Designing a minibinder against a RelE/ParE family toxin

Target, a RelE/ParE family toxin of a type II toxin-antitoxin system: MIIDAPAEFWDWVDRLEVEAMNGSRRAGEKLDLVQALLEELEDLKRAPTKEDETATLKWVRQSRRNLLWRVAHPYREGVAVRLICWFPPRDDETVVVALFAGDKAPIGDVFYDSVGHRADPLIEQWKREVQRSRTNE

Starting minibinder, 78 residues: MKTKILRIRVYRKKGRKRPRLNIFPDNVPHEENIAVQREIQERLKGKGVEESLAEIERLAEEFRASGIEVILEKVEVR

Computed backbone of the complex, before any changes:
């Protein structure tokens, strides 16, 4: 699938990269994990339905407005990075939208309680960015 | 008219079989950005690291020839 994202997601990845280049091992590990999660999304053949869950790709039950998905990596001690993404309802191009990532390890499953509130504005920002790109001449 | 820009950041880590690309469009219509990304995916399919890096350089020249400014950034991840 093709990965797109709102500008805030790419800005966050850029900051993470700067921290890693400046010697932060934690930022470097997080960057590596995020890139692996993005690669997993690229390897998808089509947008999943609720019946298409895997060990690493699951929908977020706590979300109310949009059907959100999280991508997980295999178990690692001390770190549990999750990437939150959205599959646009109409996708002639087979697009997935990366919204944000976070480390679940400090707070456990409470991480998911806020996913809808964080993701919904980012989806609206992405929609505005797409519309702006179509009307700029 | 504003210039179309593609910033292509290529991540490479020791031990990985292929690079990963983040693509940052500026002034590129959404549908054109998706078509560009699809073309890149198809051209890199099944290639190793060195072949992929060479192909990315060729793709950048093709996009430049079509009027897009391309900025390649190569990043080694520790």
């Amino acid at each position: 699938m093709i990965i797109d994202a709102p500008a805030e997601f790419w800005d966050w990845v850029d900051r993470l990269e700067v921290e890693a280049m400046n010697g932060s091992r934690r930022a470097g590990e997080k960057l590596d994990l995020v890139q692996a999660l993005l690669e997993e999304l690229e390897d998808l053949k089509r947008a999943p339905t609720k019946e298409d869950e895997t060990a690493t790709l699951k929908w977020v039950r706590q979300s109310r407005r949009n059907l959100l998905w999280r991508v997980a990596h295999p178990y690692r001690e001390g770190v549990a990075v999750r990437l939150i993404c959205w599959f646009p309802p109409r996708d002639d191009e087979t697009v997935v939208v990366a919204l944000f990532a976070g480390d679940k390890a400090p707070i456990g499953d409470v991480f998911y309680d806020s996913v809808g509130h964080r993701a919904d504005p980012l989806i609206e920002q992405w929609k505005r960015e797409v519309q702006r790109s179509r009307t700029n001449e | 008219m504003k210039t179309k820009i593609l910033r292509i950041r290529v991540y490479r880590k020791k031990g990985r079989k292929r690079p990963r690309l983040n693509i940052f469009p500026d002034n590129v219509p959404h549908e054109e950005n998706i078509a560009v990304q699809r073309e890149i995916q198809e051209r890199l399919k099944g290639k190793g690291v060195e072949e992929s890096l060479a192909e990315i350089e060729r793709l950048a020249e093709e996009f430049r020839a079509s009027g897009i400014e391309v900025i390649l950034e190569k990043v080694e991840v520790r």

The target site combined acidic helical residues (Asp14, Glu17, Asp32, Glu39, Glu42, Asp43) with nonpolar patches around Trp10, Leu38, Ile2, Val95 and Val130. The binder met it mainly with two strands, their connecting loop and its first helix. All structures and binding effects here were computed, and none was tested experimentally.

Each trial made replacements in the baseline, the best design up to that point.

1. R20H, H30R, I34G and Q41S replaced residues that touched target Glu42, Val130, Val95 and Ile2, respectively. Edited this way, the binder was predicted to bind far less strongly. No reliable pose emerged, so the damage could not be traced to a particular contact.

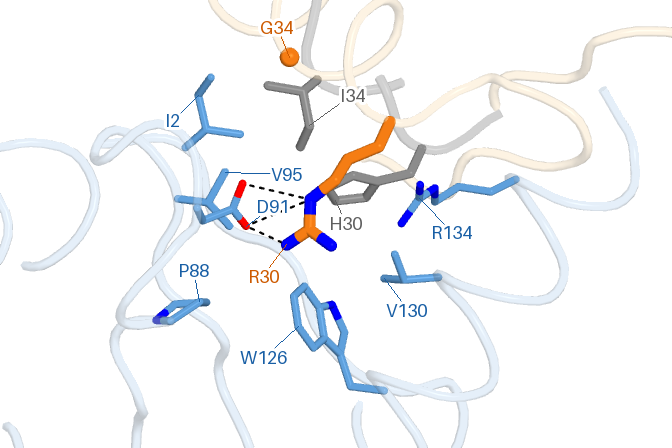
H30R and I34G near target Ile2, Val95 and Val130, with old side chains gray, new ones orange and target residues blue. Throughout, dashed lines are the polar contacts of just the one model drawn; some don't hold up in repeat predictions, and the text doesn't count them.

2. H30R and Q41S altered two helix residues: His30 lay against target Val130, and Gln41 touched target Ile2 and hydrogen-bonded to the Met1 backbone. The pair weakened predicted binding. Arg30 formed salt bridges with target Asp4 and Glu129, but the short Ser41 made no lasting contact, a loss that may have outweighed them.

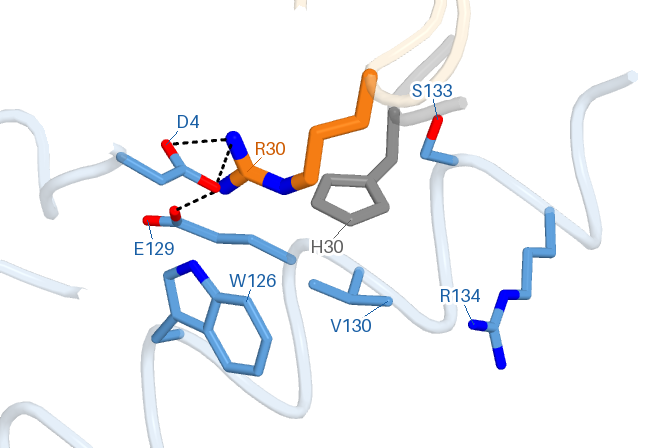
H30R beside target Asp4, Glu129 and Val130.

3. R20H and E31D changed the salt-bridge partners of target Glu42 and Arg134. Scoring them suggested poorer binding. Asp31 kept its bridge, whereas His20 lost the one to Glu42, and binder Arg18 lost its bridge to target Glu39. Reduced charge pairing along this acidic helix was a plausible cause.

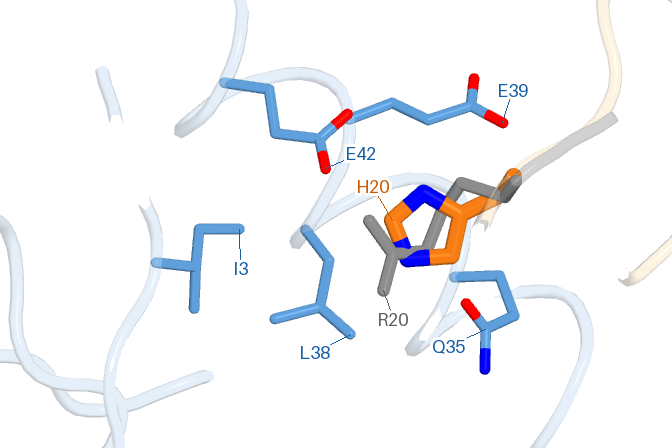
R20H beside target Gln35, Leu38, Glu39 and Glu42.

4. V36I enlarged a helix residue with no stable target contact. When it entered the baseline, predicted binding held steady, and it was not kept. Ile36 did not engage the target either.

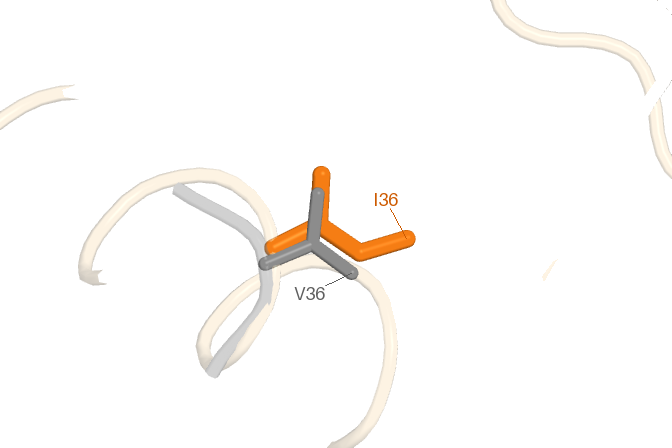
V36I, with no target residue close enough to draw.

5. R18K changed a loop arginine paired with target Glu39 and Asp43. With this replacement, the binder was expected to bind about as strongly, and the baseline stood. Lys18 kept the Asp43 bridge and still lay against Glu39, suggesting that either positive side chain could serve.

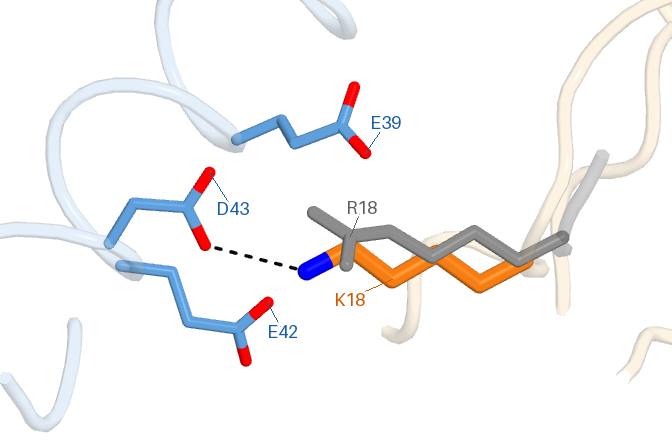
R18K near target Glu39, Glu42 and Asp43.

6. R18M, R20E, H30I and I34N replaced two arginines facing target Glu39, Glu42 and Asp43, and two helix residues touching target Val130, Ile2 and Val95. Together they greatly weakened predicted binding. The pose was uncertain, though removing two positive charges and adding a negative one beside an acidic surface probably contributed.

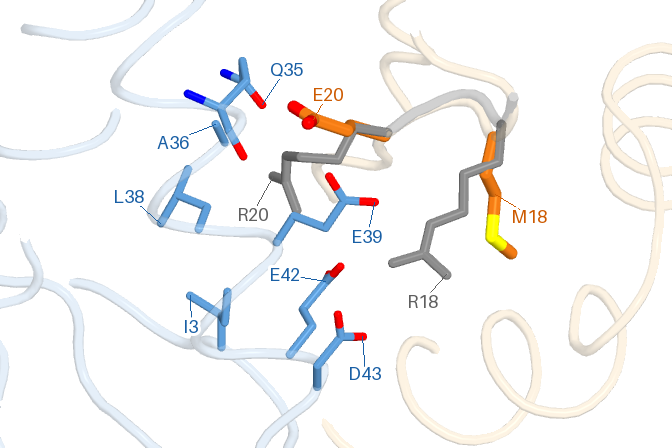
R20E and R18M laid onto the earlier pose, near target Glu39, Glu42 and Asp43.

7. R9W, K13T, L21G and I34V came together. Arg9 had paired with target Asp14 and Glu17, and Lys13 with Asp32; Leu21 grazed target Glu42, and Ile34 covered Ile2 and Val95. Scoring suggested far poorer binding, without a dependable pose. Lost salt bridges, a strand loosened by glycine or reduced packing could each have mattered.

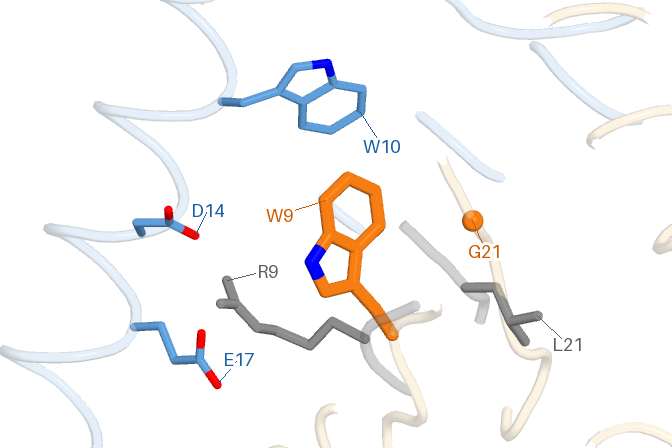
R9W and L21G laid onto the earlier pose, near target Trp10, Asp14 and Glu17.

8. F24Y added a hydroxyl to a second-strand ring resting on target Trp10. When it was introduced, predicted binding improved, and it joined the baseline. Tyr24 retained that contact while touching and hydrogen-bonding to target Asp14, apparently suiting the boundary between aromatic and acidic surfaces.

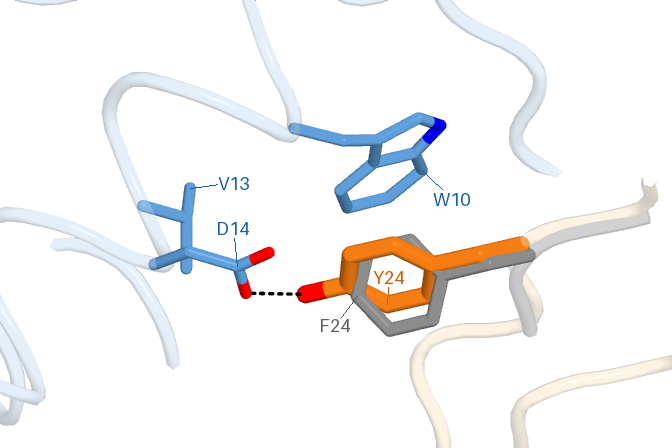
F24Y beside target Trp10, Val13 and Asp14.

9. R20M, L21R, N22L and E32N changed Arg20, which bridged to target Glu42, Asn22, which touched target Trp10, and two residues without stable contacts. So edited, the binder was predicted to bind far less strongly. Met20 and Leu22 still made packing contacts and Arg21 took over the Glu42 bridge, while binder Arg7 lost its bridge to target Asp14. These shifts did not readily explain so large a decline.

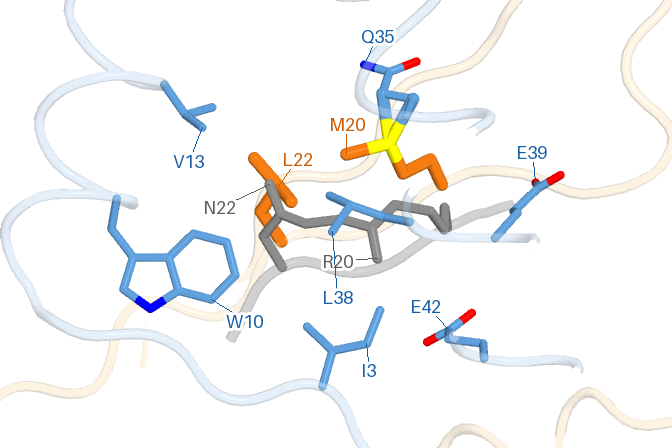
R20M and N22L near target Trp10, Gln35, Leu38 and Glu42.

10. R78D reversed the charge of the binder's last side chain, which had no lasting target contact. It had essentially no effect on predicted binding and was set aside. Asp78 likewise found no partner.

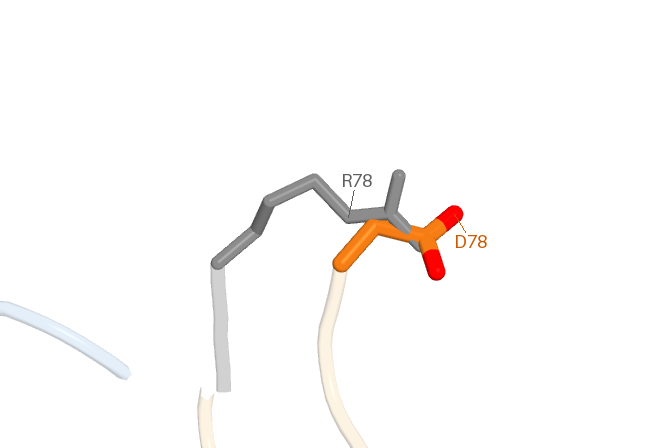
R78D, with no target residue close enough to draw.

11. H30Y changed the helix residue that touched target Val130 and made a backbone hydrogen bond to Ser133. Scoring suggested better binding, and Tyr30 entered the baseline. It kept both contacts and also reached target Trp126, so the larger ring probably covered more nonpolar surface.

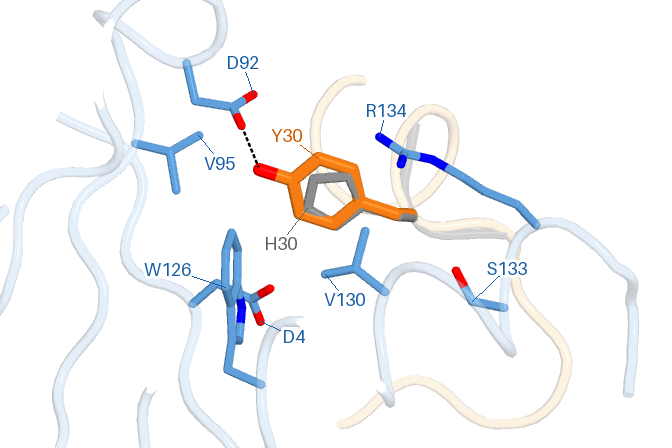
H30Y beside target Trp126, Val130 and Ser133.

12. K13R, N22A, Y24F and I34G altered residues contacting target Asp32, Trp10, Asp14 and Ile2, respectively. When they were introduced, predicted binding declined sharply, with no trustworthy pose. Losing the Tyr24 hydroxyl likely contributed, as may have glycine at position 34, which offers no side chain and tends to destabilize helices.

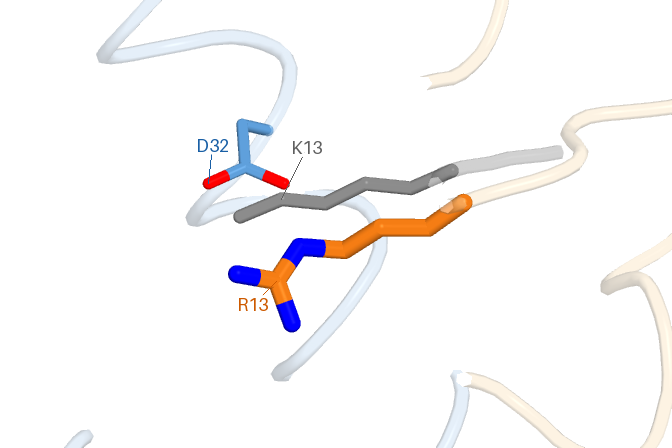
K13R laid onto the earlier pose, beside target Asp32.

13. V28N placed a polar side chain at a loop position that only brushed target Ser133. With it, the binder was expected to bind less strongly. Asn28 made the same marginal contact, leaving the decline unexplained.

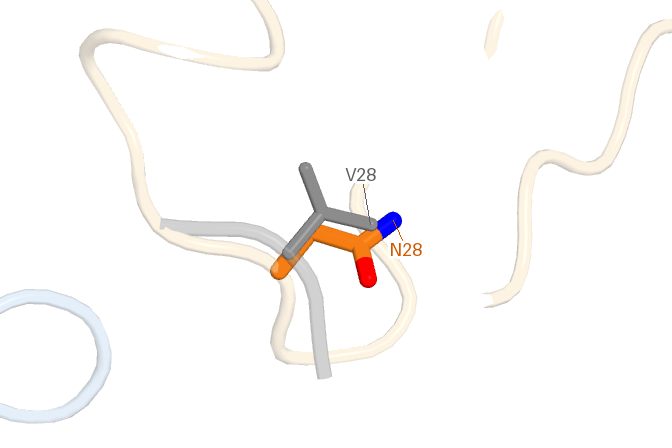
V28N, with no target residue close enough to draw.

14. R9H and R78D replaced Arg9, paired with target Asp14 and Glu17, and Arg78, which now grazed target Asp32. They improved predicted binding, and both were kept. His9 lay against Glu17 and hydrogen-bonded to it, Asp78 had no stable contact, and binder Val75 reached target Met21. Since R78D alone had been neutral earlier, the compact histidine was the likelier cause.

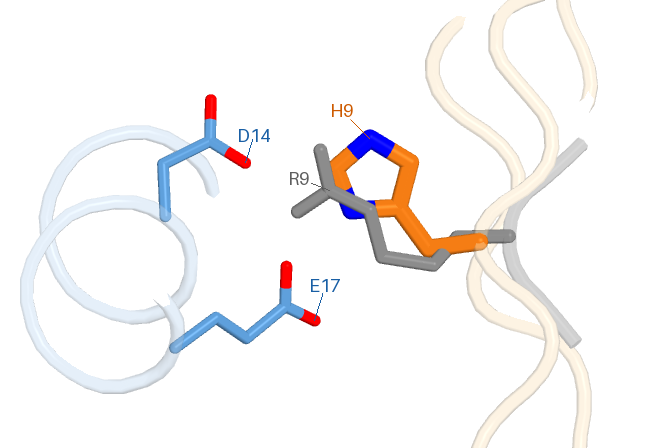
R9H beside target Asp14 and Glu17.

15. R20F, Y30H, E31D and N33F replaced the salt-bridge partners of target Glu42 and Arg134, the tyrosine on target Trp126, and an asparagine skimming target Asp4. Scoring suggested better binding, and all four joined the baseline. Phe20 lay across target Gln35, Leu38 and Glu39 without the bridge, while Asp31 kept its own. His30 hydrogen-bonded to target Asp4 and Glu129, and Phe33 reached target Trp10. New aromatic packing may have offset the lost contacts, but no replacement could be credited alone.

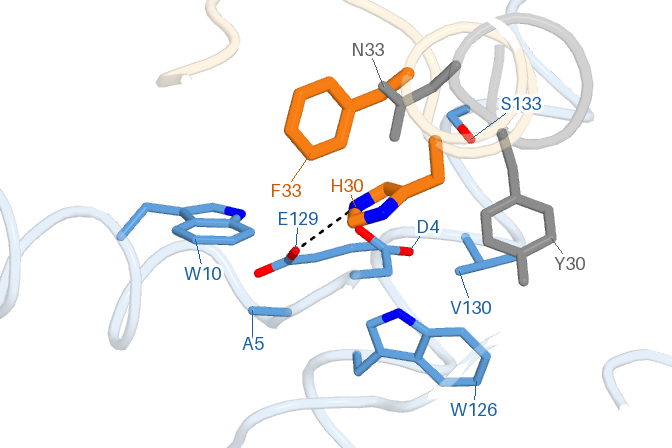
Y30H and N33F near target Asp4, Trp10, Trp126 and Glu129.

16. Y11L, K13T, I34L and E73I came together. Tyr11 had touched target Glu17, Leu31 and Gln35, Lys13 had bridged to Asp32, and Ile34 had covered Ile2, Asp4 and Val95; binder Glu73 had no stable contact. When they entered the baseline, predicted binding declined steeply. Leu11 retained only Leu31, Leu34 only Val95, and Thr13 lost the bridge, suggesting accumulated losses across strand and helix.

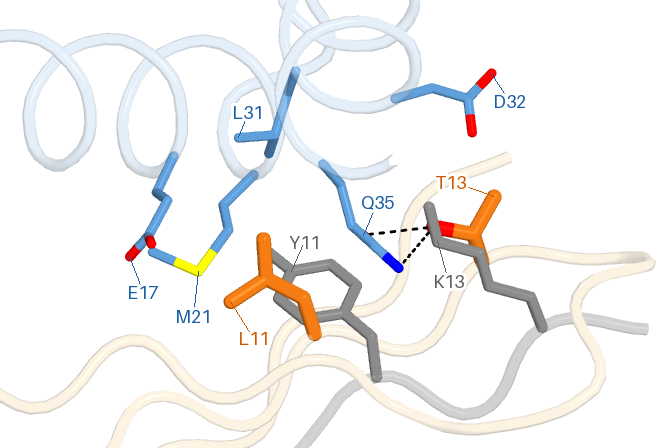
Y11L and K13T near target Glu17, Leu31, Asp32 and Gln35.

17. F20N and H30L replaced the ring lying across target Leu38 and the histidine bonded to target Asp4 and Glu129. Edited this way, the binder was predicted to bind far less strongly. The pose shifted, Asn20 scarcely reached the target, and Leu30 touched target Trp126 and Val130 but made no hydrogen bonds. Either loss could have been responsible.

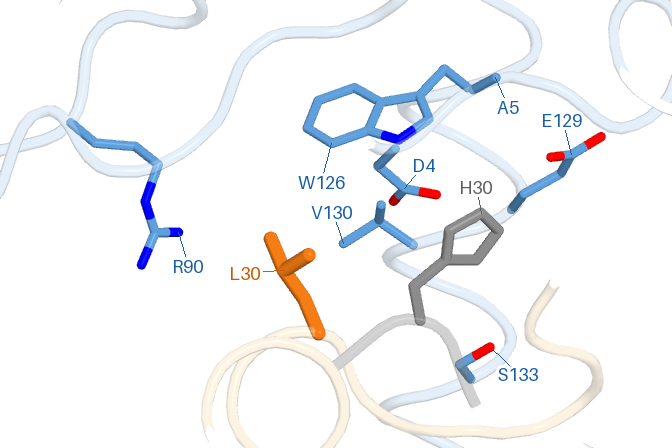
H30L near target Asp4, Trp126, Glu129 and Val130.

The best design came from trial 15 and was predicted to bind far better than the start, with a confidently modelled interface. It carried R9H, R20F, F24Y, E31D, N33F and R78D.

Final sequence: MKTKILRIHVYRKKGRKRPFLNIYPDNVPHDEFIAVQREIQERLKGKGVEESLAEIERLAEEFRASGIEVILEKVEVD

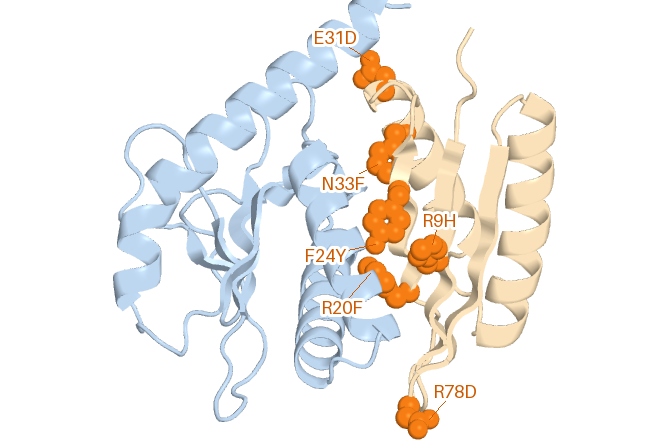
The final complex, with the target pale blue, the binder pale orange and side chains that differ from the start as orange spheres.

On the binder's strands and loop, the predictions favored hydrogen-bonding rings near target Glu17 (His9, Tyr11 and Tyr24) and positive side chains at positions 7, 13, 16 and 18 facing the acidic helices. They also favored aromatic packing, with Tyr24 and Phe33 on target Trp10 and Phe20 across Leu38, although both phenylalanines were tested only in combination.

On the binder's helix, they favored histidine or tyrosine at 30, an acid at 31 opposite target Arg134, and Ile34, Gln37 and Gln41 against the target's N-terminal segment. Every variant lacking Ile34 fared far worse, though each carried other replacements. With that same caveat, the predictions argued against glycine in interface strands or helices, a small polar or acidic residue at 20, and shorter side chains at 11, 13 or 41.